Biochemist: The target is a bacterial DUF1330 domain-containing protein, with this sequence: MAKAYLISIYSEIHDTEKLKAYAADALPALQAHGATPLARGSEIVSKEGNKPLRAVVMEFDSMEAAKKAYGSEEYKGALAKLEGGVERQLFLIEGL

The starting binder is an antibody Fv: VH: QITLKESGPTLVKPTQTLTLTCTFSGFSLDTKGIKASWIRQPPGKALEWLASINDNDKKRYNPSLKSRLTVTKDTSKNQVVLTMTNMDPVDTATYYCARERRGYFDYWGQGTLVTVSS VL: DIQMTQSPSSLSTSVGDRVTITCRASQDVSQNLAWYQQKPGKAPKLLIYDASTLQSGVASRFSGSGSGTDFTFTISSLQPEDVATYFCQQGYITAPTFGQGTKLEIK

Which part of the target is the site?

Structural biologist: It takes in strand residues E12, I13, L53 and E87, helix residues T16 and L19, and loop residues H14, S42 to I44 and S46 to K51. Target residues go unprefixed, while H: and L: mark the binder's heavy and light chains, each numbered sequentially. None of these binders has been made or assayed, so all structures and outcomes are predictions.

Biochemist: Each mutant is compared with the working design, the best so far. What does L:Q27R do in CDR-L1?

Structural biologist: The starting Fv has no reliable pose, so L:Q27 has no assignable contacts. The change is a predicted loss, and the pose stays too uncertain to explain why.

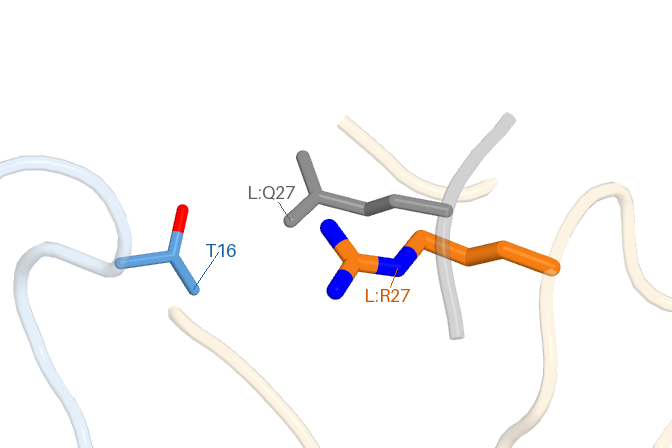
L:Q27R is shown with target T16, with the old side chain gray, the new one orange and the target blue. Each close-up shows one of several predicted models, with close polar atoms joined by dashes; the text counts only contacts that most of the models share.

Biochemist: And L:T94K, in CDR-L3?

Structural biologist: The threonine's partners are likewise unknown here. Lysine brings a predicted loss, with the Fv still unsettled.

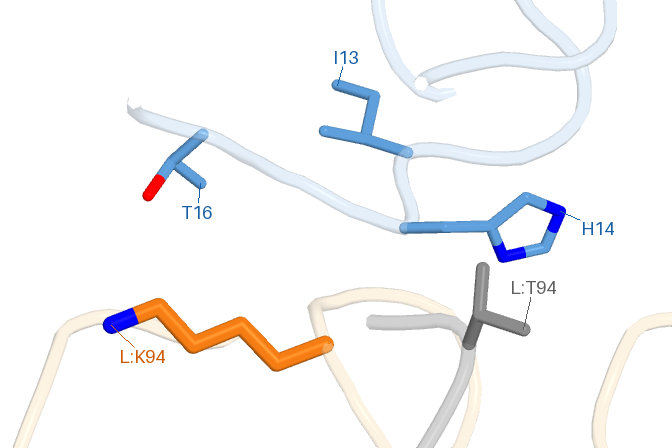
L:T94K with target I13, H14 and T16, the old binder laid onto the new pose.

Biochemist: What about a neutral residue there, L:T94N?

Structural biologist: That is also a predicted loss against threonine. Both replacements remove a beta-branched side chain, which might matter for loop shape, but there is no dependable pose to check.

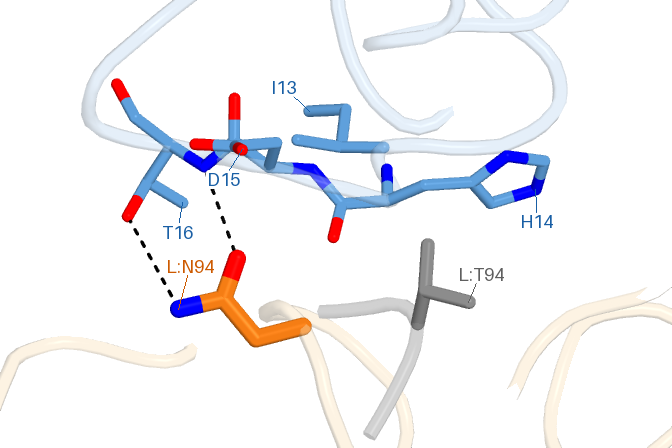
L:T94N with target I13, H14, D15 and T16, the old binder superimposed on the new pose.

Biochemist: L:D50Q removes a negative charge from CDR-L2. What follows?

Structural biologist: I can't place the aspartate against the target. A predicted loss follows, and no trustworthy contacts emerge to account for it.

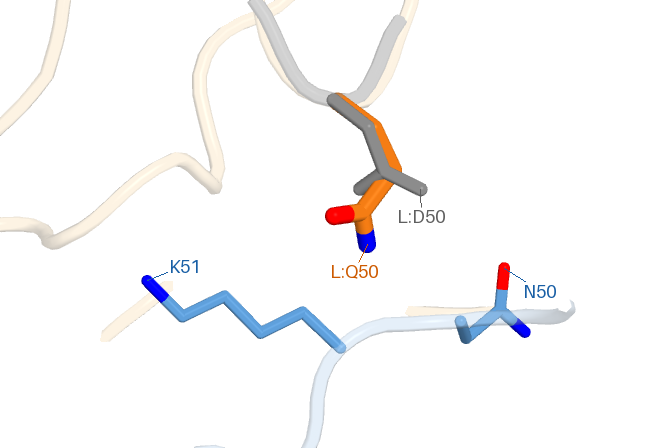
L:D50Q with target N50 and K51, the old binder overlaid on the new pose.

Biochemist: How does L:Y92S fare in CDR-L3?

Structural biologist: The tyrosine's contacts are undefined, and shrinking it gives a predicted loss. Serine offers less packing surface, though without a firm pose that reason is a guess.

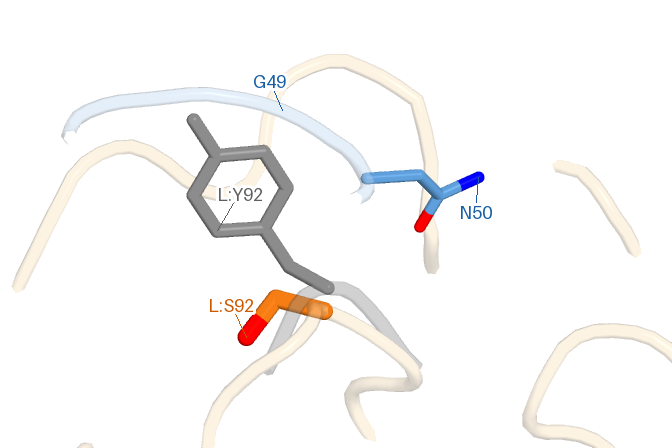
L:Y92S with target G49 and N50, the old binder laid onto the new pose.

Biochemist: Back in CDR-L1, what about L:S30D?

Structural biologist: L:S30 has no identifiable partner. Adding the acid means a predicted loss, and the placement remains doubtful.

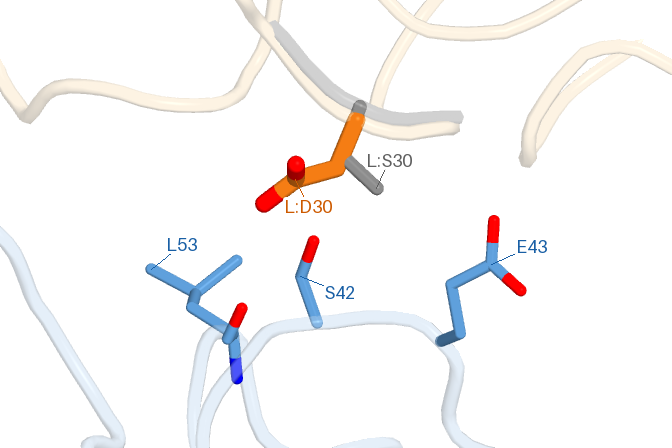
L:S30D with target S42, E43 and L53.

Biochemist: And the opposite charge, L:S30R?

Structural biologist: Against the same serine, it too is a predicted loss. Neither charge settles the Fv, which suggests that charge alone isn't what this position needs.

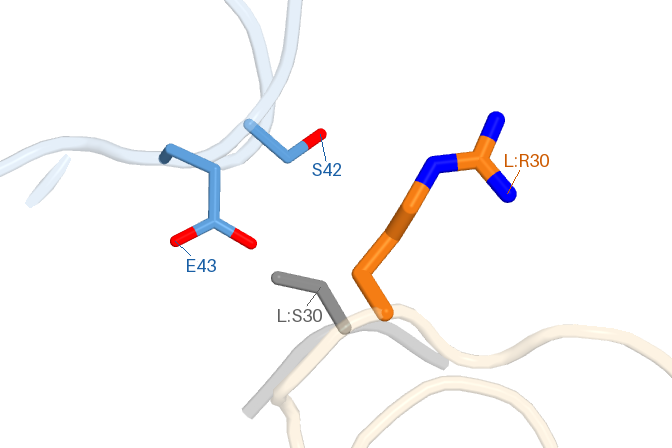
L:S30R with target S42 and E43.

Biochemist: What does H:K32Y do in CDR-H1?

Structural biologist: What the lysine touches is unclear. The mutant shows a predicted loss and no convincing pose to explain it, so the start remains the working design.

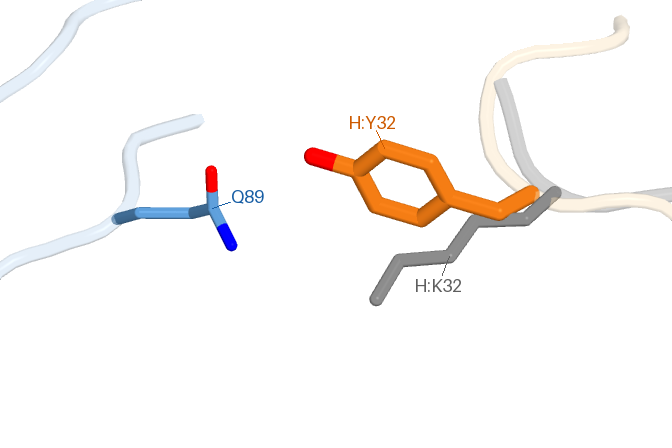
H:K32Y with target Q89, the old binder superimposed on the new pose.

Biochemist: How about L:S30Y?

Structural biologist: Replacing that unplaced serine yields a large predicted gain, and this mutant becomes the working design. The Fv now has a defined pose, with L:Y30 resting against S42. Probably the broad ring supplies a packing surface that serine, aspartate and flexible arginine don't.

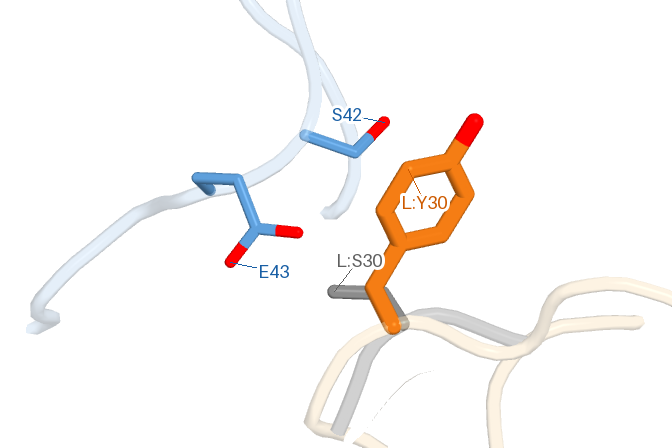
L:S30Y with target S42 and E43.

Biochemist: On that background, what does L:Y92I do?

Structural biologist: L:Y92 now lies against I13 and L53, two hydrophobic strand residues. Isoleucine causes a large predicted loss, and the pose becomes uncertain again. Since serine also lost here, I infer that the ring's reach and shape matter beyond hydrophobicity alone. The tyrosine stays.

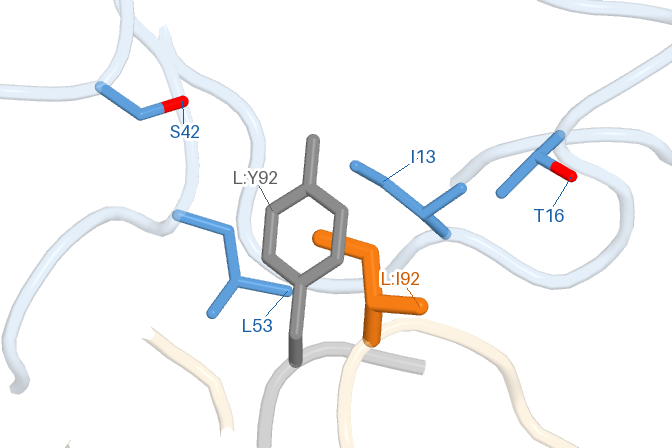
L:Y92I with target I13, T16, S42 and L53.

Biochemist: What happens with H:R102T, in CDR-H3?

Structural biologist: The arginine hydrogen-bonds to S46 and leans on K51. Predicted binding is essentially unchanged, so the working design keeps arginine. Threonine hydrogen-bonds to the K51 backbone and touches K51 and L53. Elsewhere, L:D50 gains contact with K51 and L:Y92 a hydrogen bond to S42, while H:Y104 loses its hydrogen bond to K51. These exchanges may roughly cancel.

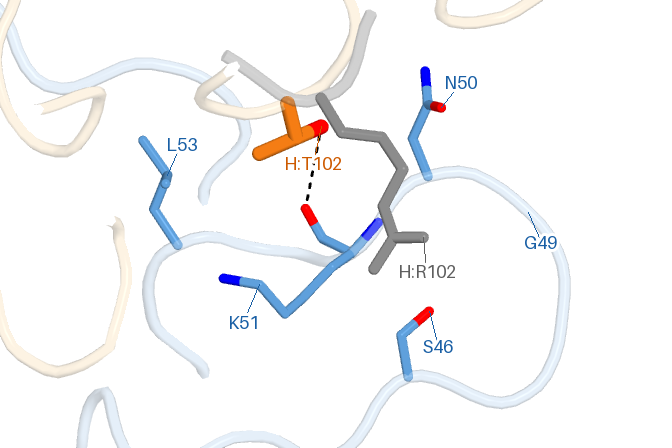
H:R102T with target S46, G49, N50, K51 and L53.

Biochemist: And H:R60Y, in CDR-H2?

Structural biologist: This arginine forms salt bridges with E12 and E87, and both hydrogen-bonds to H14 and rests against it. The result is a predicted gain, and the change is carried forward. Tyrosine fits against all three residues and hydrogen-bonds to E87. Salt bridges pay a price for shedding water and fixing flexible side chains, so a rigid ring with a polar tip may suit this patch better.

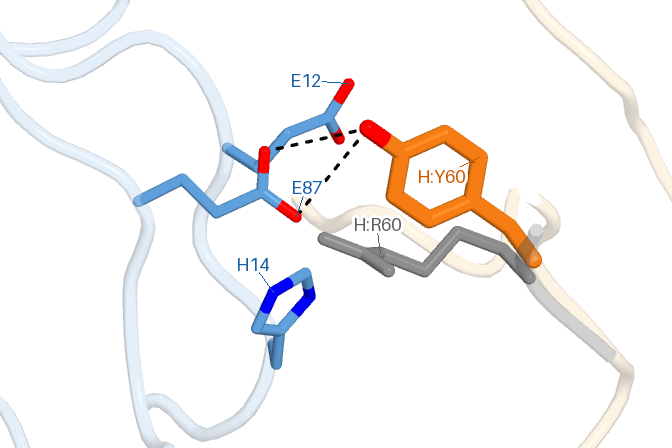
H:R60Y with target E12, H14 and E87.

Biochemist: With that in place, how does H:R102N compare?

Structural biologist: H:R102 here hydrogen-bonds to S46 and the G49 backbone, and touches K51. The prediction is about level, and arginine again stays. Asparagine keeps contact with K51 and hydrogen-bonds to its backbone, as threonine does. This target loop seems to offer alternative partners to polar side chains of different lengths.

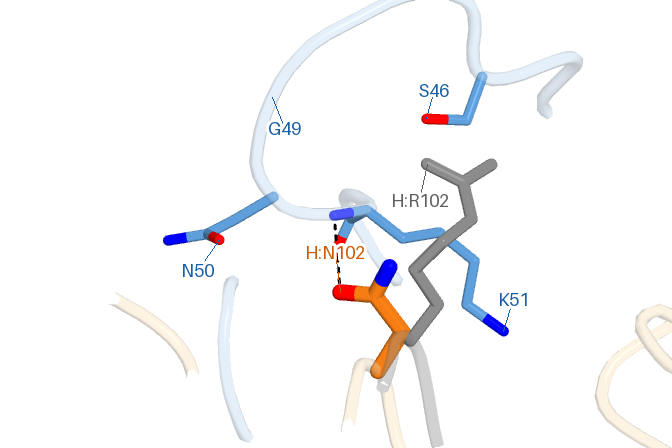
H:R102N with target S46, G49, N50 and K51.

Biochemist: What about a different ring in CDR-H2, H:Y60H?

Structural biologist: The tyrosine spans E12, H14 and E87, with its hydrogen bond to E87. Histidine produces a large predicted loss and isn't kept. It touches only H14. L:Q31 and L:D50 pick up contact with K51, but H:R102 loses its packing there, H:Y104 its hydrogen bond to K51, and L:Y92 its contact with L53. The shorter side chain probably can't reach the glutamates, and the wider interface appears to shift.

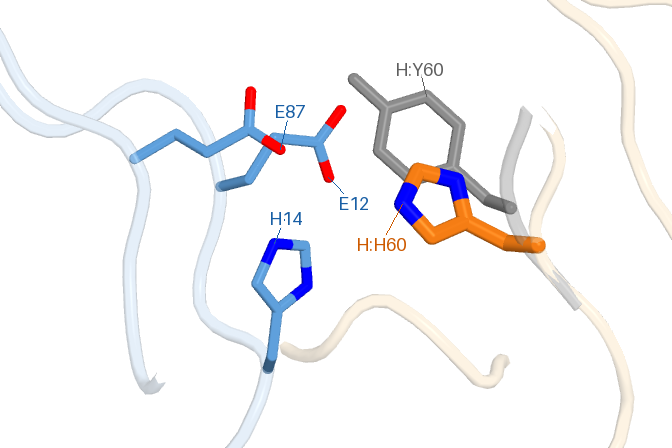
H:Y60H with target E12, H14 and E87.

Biochemist: What does L:P96R do in CDR-L3?

Structural biologist: The proline makes no consistent contact with the target. A predicted gain puts this change into the working design. Arginine only grazes E12, so direct contacts don't explain the result. Longer-range attraction to that glutamate or a less constrained loop might contribute.

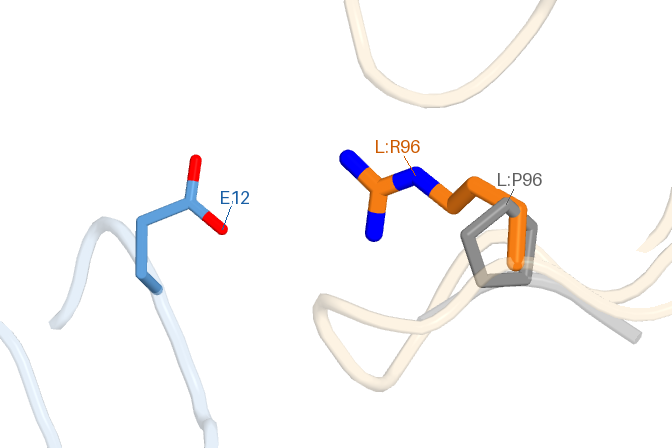
L:P96R with target E12.

Biochemist: Which design ranks highest overall?

Structural biologist: The one carrying H:R60Y/L:S30Y/L:P96R, which shows a large predicted gain over the start and a confidently modelled interface: VH: QITLKESGPTLVKPTQTLTLTCTFSGFSLDTKGIKASWIRQPPGKALEWLASINDNDKKYYNPSLKSRLTVTKDTSKNQVVLTMTNMDPVDTATYYCARERRGYFDYWGQGTLVTVSS VL: DIQMTQSPSSLSTSVGDRVTITCRASQDVYQNLAWYQQKPGKAPKLLIYDASTLQSGVASRFSGSGSGTDFTFTISSLQPEDVATYFCQQGYITARTFGQGTKLEIK

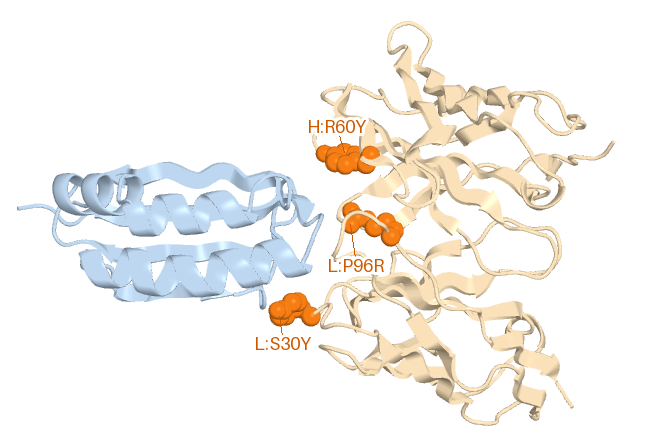
The whole final complex, with the target pale blue, the binder pale orange and side chains that differ from the start as orange spheres.

Biochemist: So what does this target want from a binder?

Structural biologist: The predictions favor tyrosines for packing: L:Y30 against S42, L:Y92 over I13 and L53, and H:Y60 across E12, H14 and E87. Complementary charges surround them in the final model, with salt bridges from H:K35 to E12, H:K58 to E87 and L:D50 to K51, though no mutant probes those two heavy-chain lysines. L:R96 is favored over proline, for uncertain reasons.

Polar residues complete the interface. L:T94 hydrogen-bonds to E12 and H14 and pairs backbone to backbone with I13. L:Q27 hydrogen-bonds to T16, L:Q31 to the backbone of S42 and I44, and L:N32 to K51. H:R102 meets G49 and K51, but threonine or asparagine serves about as well there.

The predictions argue against charged residues in place of L:Y30, smaller ones in place of L:Y92, and histidine in place of H:Y60. They also disfavor L:Q27R, L:D50Q, L:T94K, L:T94N and H:K32Y, although those comparisons come from designs whose pose is uncertain.